The target is a type VI secretion protein from Sphingomonas, or possibly one domain of it: MRAWVKVSLGTIGSAMFLAAAGVAAKQPEAAPPPPQVNALLACQSITESAERLACYDKAAAGISEAVAKKDIVVYDRESVRKTKRGLFGFSIPDLGIFGGDDDSVEVKQIEGEIVSTAFNADGGYIFRLADGSRWSQTDGKPIALPPESGDKVVVKKGALGSFILSVGKQPGVKVERIN

The starting design is a 65-residue, three-helix minibinder: DKEKIRKLDPQDVIDYNLAENKLDKFEDKSYEDLTEEEKKEYERLDQANWKAYEKLTKELAKLLA

Here is the predicted structure of the unmutated complex.
Amino acid sequence: MRAWVKVSLGTIGSAMFLAAAGVAAKQPEAAPPPPQVNALLACQSITESAERLACYDKAAAGISEAVAKKDIVVYDRESVRKTKRGLFGFSIPDLGIFGGDDDSVEVKQIEGEIVSTAFNADGGYIFRLADGSRWSQTDGKPIALPPESGDKVVVKKGALGSFILSVGKQPGVKVERIN
Amino acid sequence: DKEKIRKLDPQDVIDYNLAENKLDKFEDKSYEDLTEEEKKEYERLDQANWKAYEKLTKELAKLLA
């Protein structure tokens, strides 16, 4: 019943090969403000002072309730940037929750200081940075001036989801975050 | 030790930086999402980056000796 009838549906599935074409969606735009915030902002157009005050009081109570119930969460730009900085090096999809492609909160690189080094199984470096992050070398490139505690590093995004760590002014090596 | 990095031939530093910068267009992509033409271009640019890295690192090693 199922397999052989599916052969006919497989012909219709030929038409479905097309459906795969619609999947490469761009990052979504920033989410619209919550209804509770819009309700507050709408109060500004009320000309009678007592009515405007009552509108603000109701809207403020609505925001307070929504925050307490965790129906909304309030972040400023600095808090978003700190969160994205703490997640630097992890492959985490950007869902547009914090303003999408807003460059003011994008973290393209971090600066750090080496606290200690170790070797991975392939003989590359593991770098432990002062912020607690640990980065394991993945590319087998030699580092001419060996990294030492106290050395400054820059870690930036590289090609294809990789990260590039540069010790001082030396050329960078590929790394992955391991904590 | 870091003073020796300043003695590198500026052209070797420039070549490395250019090779690194050419890979920037792949920053937000995954290998599996690349077309065959893009895979060939990535591999070419990655090989050029590795050669520039190797040249620069060898010159630095000579200065350390």

The site on the target is built from strands and loops. It offers nonpolar surface at A144, L145, A159, L160, P171 and V173, interspersed with lysines at 141, 156, 157, 169 and 174. Binder helix 3 runs past target K141, P171 and A144, while residues from helices 2 and 3 and the loop between them gather around target L160. Helix 1 reaches target D151 and K169.

Nothing here was measured: every structure and every effect on binding is a model's prediction. Each round makes substitutions in the binder's parent sequence, meaning the best design so far.

## Round 1: Y16E+L34H

The Y16E+L34H variant is predicted to be a much weaker binder than the parent sequence, and it cannot be placed reliably on the target. In the parent, binder Y16 rests on target P171 and hydrogen-bonds to the G172 backbone, while binder L34 touches target L160. Polar replacements probably suit these nonpolar surfaces poorly, though either could be responsible.

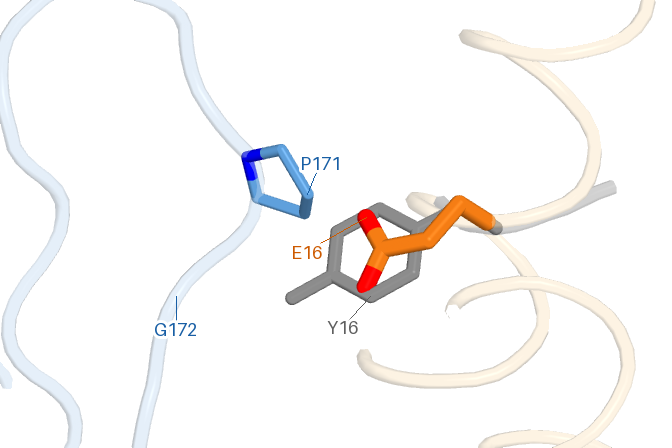
Y16E beside target P171 and G172, with the old side chain in gray, the new one in orange and target residues in blue. Throughout, dashed lines are the polar contacts of just the one model drawn; only those that persist from model to model count as bonds in the text.

## Round 2: E20R+E27M

E20R+E27M is computed to be strongly unfavorable. Binder E20 forms a salt bridge with target K156, and binder E27 lies against target K157. Arginine would put a positive charge opposite K156, a plausible source of trouble. With no trustworthy pose for the variant, methionine's part remains unknown.

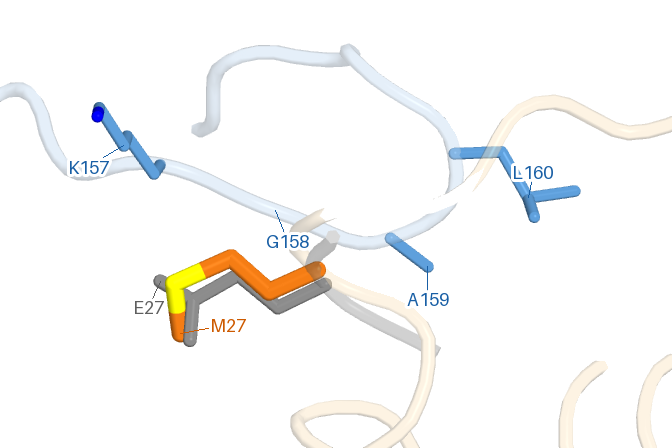
E27M near target K157, G158, A159 and L160.

## Round 3: L56M+L60N

Here's what L56M+L60N does to this binder: it lowers predicted affinity. The two leucines sit a turn apart on helix 3, with L56 against target P171 and L60 against target A144 and Q170. The variant's position on the target is uncertain. Methionine is more flexible and asparagine more polar, so the pair may weaken a snug hydrophobic strip.

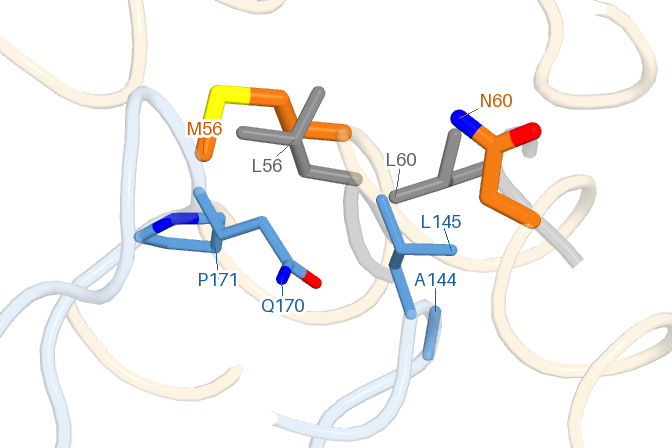
L56M+L60N laid onto the earlier pose, with target A144, L145, Q170 and P171.

## Round 4: I5D+Y16L

Our model estimates that I5D+Y16L diminishes binding. Binder L16 still reaches target P171 but has no hydroxyl to bond with the G172 backbone. On helix 1, D5 gives up isoleucine's contact with target K169, despite their opposite charges. The pose also shifts, separating binder K2 from target D151 and binder L60 from target Q170. The cost cannot be assigned to one substitution.

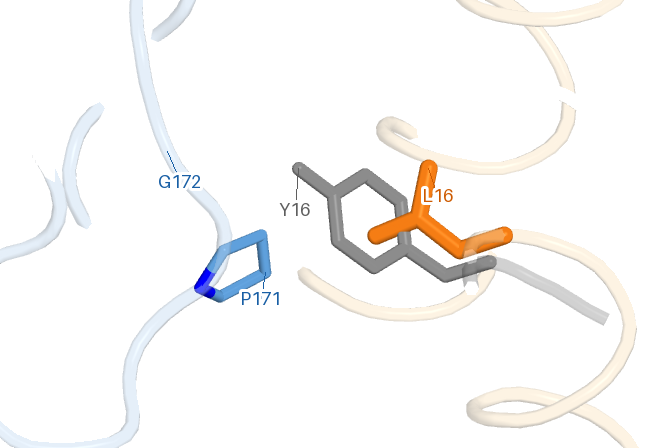
Y16L beside target P171 and G172.

## Round 5: Y31L+Y53L

The Y31L+Y53L variant is expected to bind far more weakly than the parent, and no convincing complex emerges. Binder Y31 touches target L160 from the loop. Binder Y53, on helix 3, lies among target K141, P171 and V173 and hydrogen-bonds to the P142 backbone. Leucine is shorter and cannot make that bond, which suggests that being hydrophobic is not enough here.

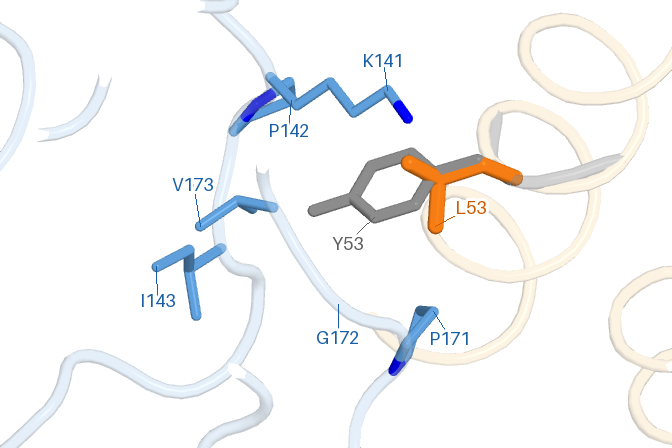
Y53L laid onto the earlier pose, with target K141, P142, P171 and V173.

## Round 6: F26L+Y42L

For binding to the target, F26L+Y42L is modelled as highly unfavorable. Binder F26 covers target A159 and L160, and its backbone hydrogen-bonds to that of L160. Binder Y42 meets the same leucine from helix 3. Removing both rings may leave L160 poorly enclosed, though the variant's pose is too doubtful to show it.

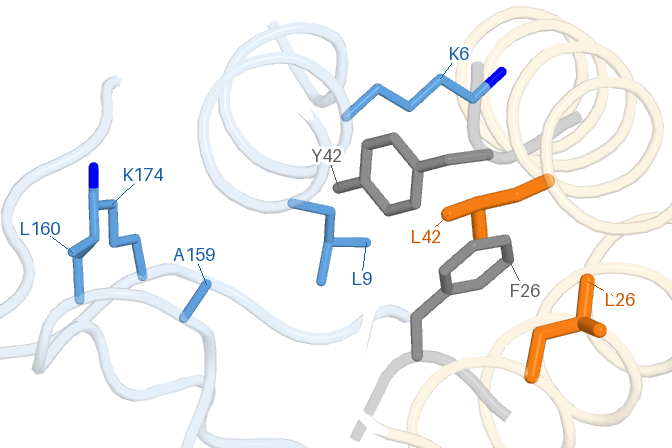
F26L+Y42L near target A159, L160 and K174.

## Round 7: D28L

D28L lowers this binder's predicted affinity. Position 28 is in the binder's loop, and neither side chain holds a steady contact with the target, so the contacts offer no explanation. Aspartate might help shape the loop, or its charge might suit the lysine-rich surface nearby.

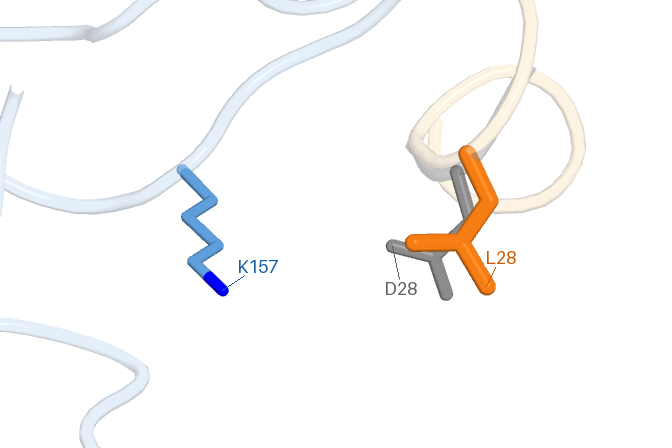
D28L near target K157.

## Round 8: F26D+S30L

The model estimates that F26D+S30L sharply diminishes binding, and it finds no dependable pose. Aspartate puts a charge where binder F26 covered target A159 and L160, and burying a charge against nonpolar groups is usually costly. Binder S30 only grazes L160 from the loop, and a bulkier leucine could add trouble of its own.

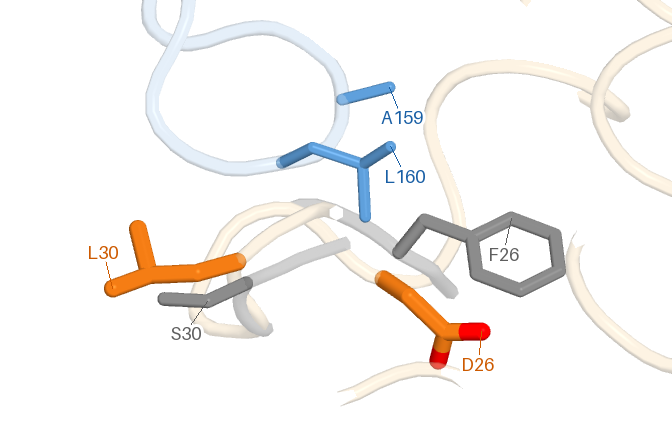
F26D+S30L beside target A159 and L160.

## Round 9: I5V+Y31E

The I5V+Y31E variant is predicted to bind about as well as the parent, which stays in place. Binder V5 no longer keeps contact with target K169, and E31 only brushes target L160. Meanwhile, binder Y42 gains a hydrogen bond to target K174. Either the lost contacts matter little or the new bond offsets them. This tolerance also points toward Y53L as the larger problem in round 5.

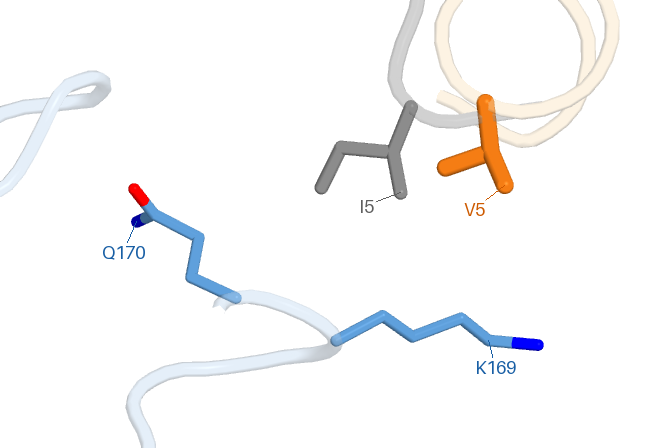
I5V near target K169 and Q170.

## Round 10: E27Y+Y53M

E27Y+Y53M comes out as very unfavorable in the prediction, with no settled placement on the target. Tyrosine brings a large ring to where binder E27 met target K157. Methionine at 53 offers neither the flat ring that lay against target K141, P171 and V173 nor the hydroxyl that bonded to P142. Suspicion again falls on losing Y53, but the substitutions are not separated.

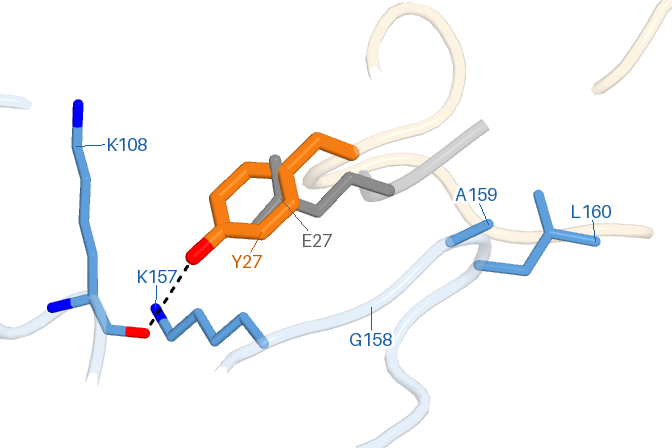
E27Y near target K157, G158, A159 and L160.

## Round 11: I5V

Here's what I5V does alone: it leaves predicted affinity about unchanged, and the parent is kept. As in round 9, the shorter side chain loses its contact with target K169, so that contact seems dispensable. By extension, Y31E probably had little net effect too.

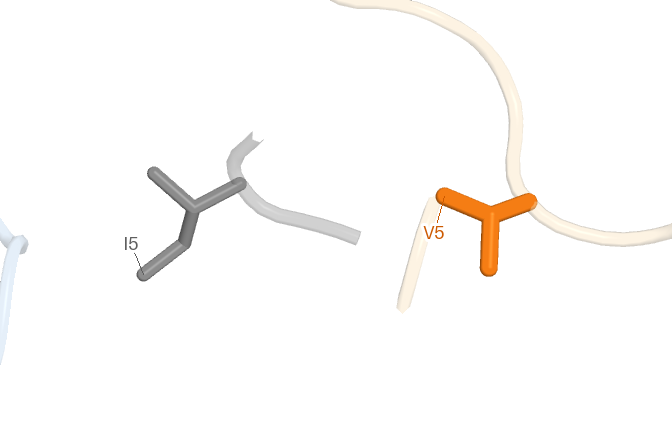
I5V, with the old binder laid onto the new pose and no target residue close enough to draw.

## Round 12: F26Y+Y53Q

By our model's estimate, F26Y+Y53Q weakens binding. Binder Y26 keeps both the side-chain contact and the backbone bond with target L160 but loses A159. Binder Q53 still touches target K141 and P171, without reaching V173 or bonding to P142. Elsewhere, binder T57 picks up target P142, while the bonds from binder K2 to target D151 and binder N49 to target K141 disappear. Both replacements appear to fill their spaces less completely.

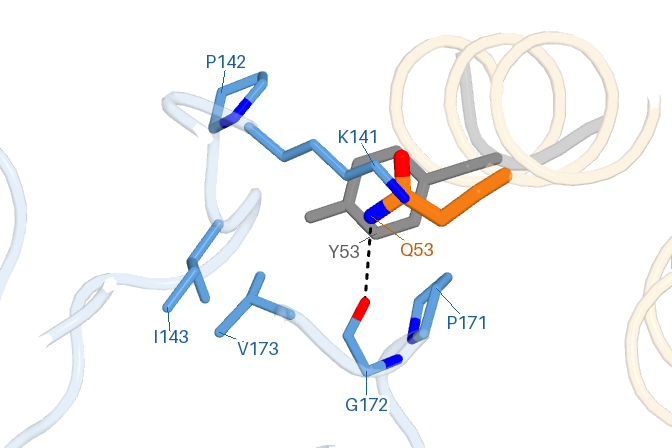
Y53Q among target K141, P142, P171 and V173.

## Round 13: E27V

The E27V variant is a stronger predicted binder than the parent and becomes the new parent sequence. Where glutamate lay against target K157, valine settles on G158. Glycine has no side chain, so a compact nonpolar group may fit closely against its exposed backbone. The gain comes despite losing the salt bridge between binder K2 and target D151.

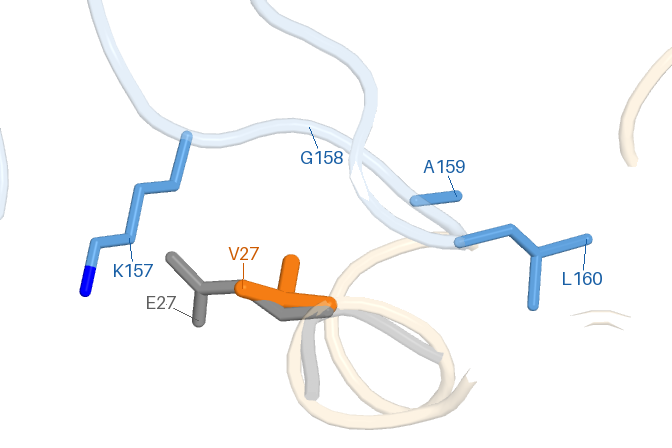
E27V beside target K157, G158, A159 and L160.

## Round 14: F26W+L64I

F26W+L64I is computed to be unfavorable. Binder W26 retains the contacts with target A159 and L160, including the backbone bond, and I64, near the end of helix 3, still meets target A144 and L145. The pose shifts, however. The contacts alone do not explain the loss, though the larger ring or isoleucine's different branching may disturb the fit.

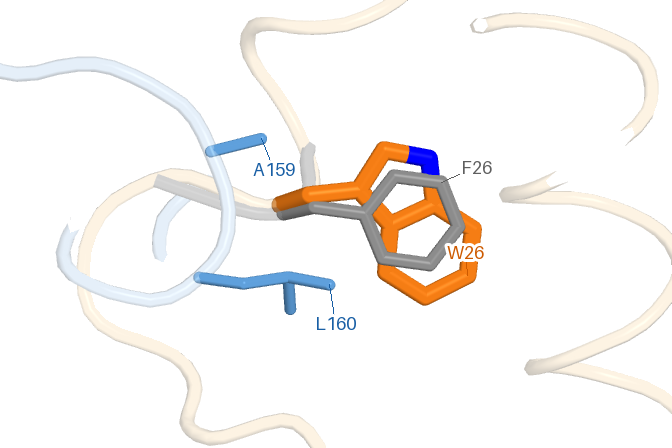
F26W beside target A159 and L160, with the old binder laid onto the new pose.

## Round 15: K22A+A61E

K22A+A61E raises predicted affinity, and both substitutions join V27 in the parent. On helix 3, binder A61 hardly reached target A144, whereas the longer E61 lies against it. Binder T57 loses its own contact with A144, and the salt bridge from binder K2 to target D151 returns.

Position 22, on helix 2, makes no lasting target contact either way. Both changes make the binder more negative, which may suit the site's lysines, but neither can be credited alone.

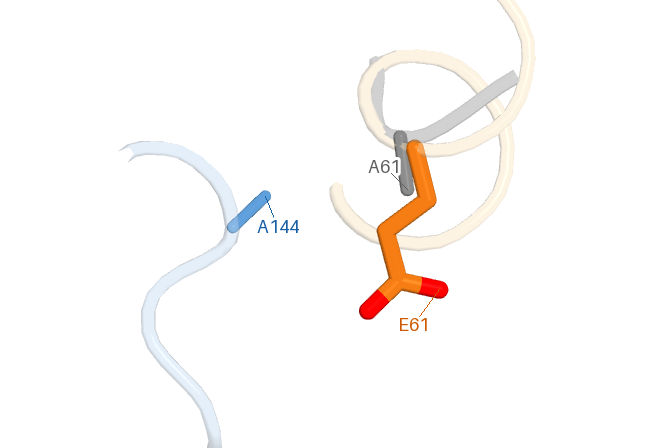
A61E beside target A144.

## Round 16: V27H

Our model estimates that V27H diminishes binding. In the current parent, binder V27 touches both target K157 and G158, while histidine keeps only G158. A larger, more polar ring seems to fit this stretch of strand less well. The methionine and tyrosine results are consistent with a preference for something compact, although both came with other substitutions.

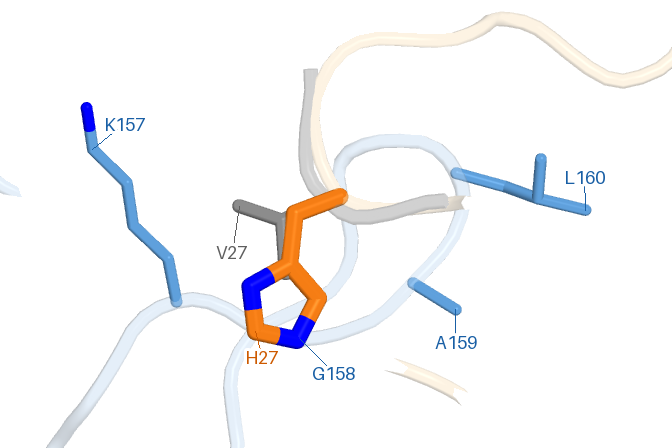
V27H beside target K157, G158, A159 and L160.

## Round 17: R6D+A65Q

The R6D+A65Q variant is expected to bind more strongly than the parent, and both changes carry forward. On helix 1, binder R6 had no stable target contact, but D6 forms a salt bridge with target K169. Position 65, at the binder's tip, stays free of the target before and after. The new charge pair is the likelier explanation, although it is not tested alone.

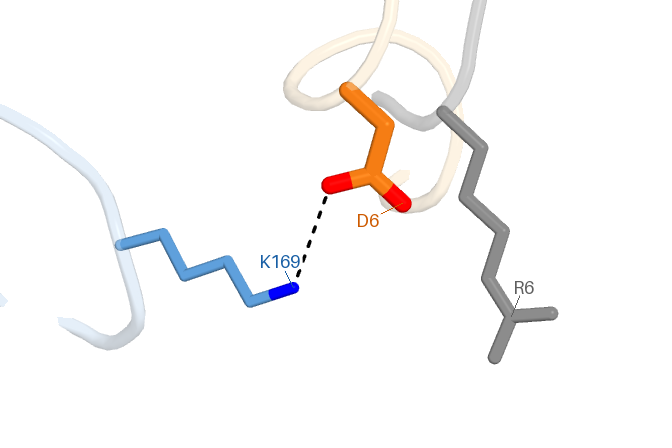
R6D beside target K169.

## Round 18: F26I+Y42F

F26I+Y42F is predicted to be strongly unfavorable. Binder I26 keeps the contacts with target A159 and L160 and the backbone bond. F42 still touches L160 but lacks the hydroxyl with which the parent's Y42 bonds to target K174. Binder L23, D24 and V27 gain contacts with target A159, K156 and K157 respectively, the middle one a salt bridge, yet these do not compensate. The lost hydroxyl or the missing ring at 26 may matter, but the contacts do not readily explain so large a drop.

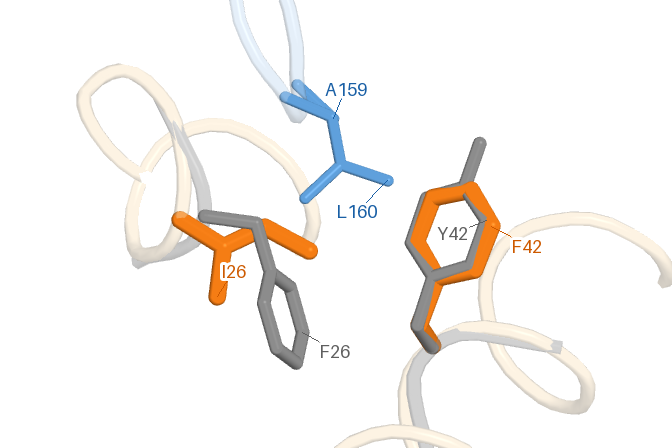
F26I+Y42F near target A159 and L160, with the old binder laid onto the new pose.

## What this target wants

The best design carries R6D+K22A+E27V+A61E+A65Q. It is predicted to bind far better than the starting design, with a confidently modelled interface: DKEKIDKLDPQDVIDYNLAENALDKFVDKSYEDLTEEEKKEYERLDQANWKAYEKLTKELEKLLQ

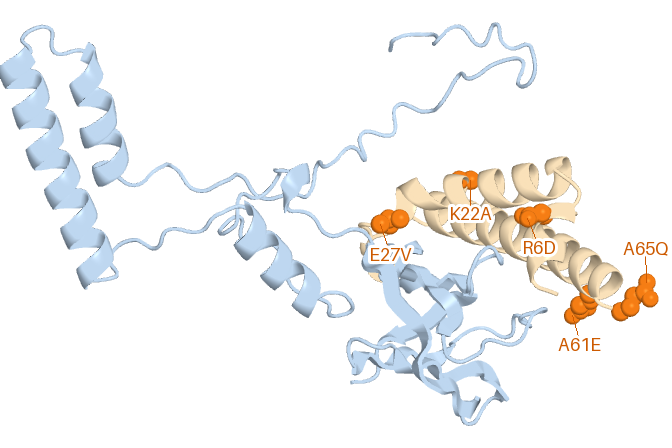
The final complex, with the target in pale blue, the binder in pale orange and side chains that differ from the start as orange spheres.

The predictions favor keeping aromatic side chains at two nonpolar patches. Binder F26 and Y42, backed by L34, surround target L160. Binder Y16 and Y53 meet target P171 and hydrogen-bond to the backbone at G172 and P142. Every variant that replaced one of these aromatics fared worse, even with another ring, although each also carried a second substitution. Along helix 3, the predictions favor retaining L56, L60 and L64 against target P171, A144 and L145, with E61 also reaching A144.

Around those patches, the modelled interface pairs acids with lysines: binder D6 with target K169, E20 with K156, and D46 with K174. Binder N49 and W50 attend to target K141. Placement seems to matter, since aspartate reaches K169 from position 6 but not from 5. At binder position 27, the predictions favor a compact valine against target G158, the only gain traced to a single substitution.

Binder positions 5 and 31 tolerate valine and glutamate, respectively. The changes to avoid, on this computed evidence, are polar or charged groups on the main nonpolar contacts, a positive charge facing target K156, bulky rings at 27, and leucine in place of D28, which matters even without a steady contact with the target.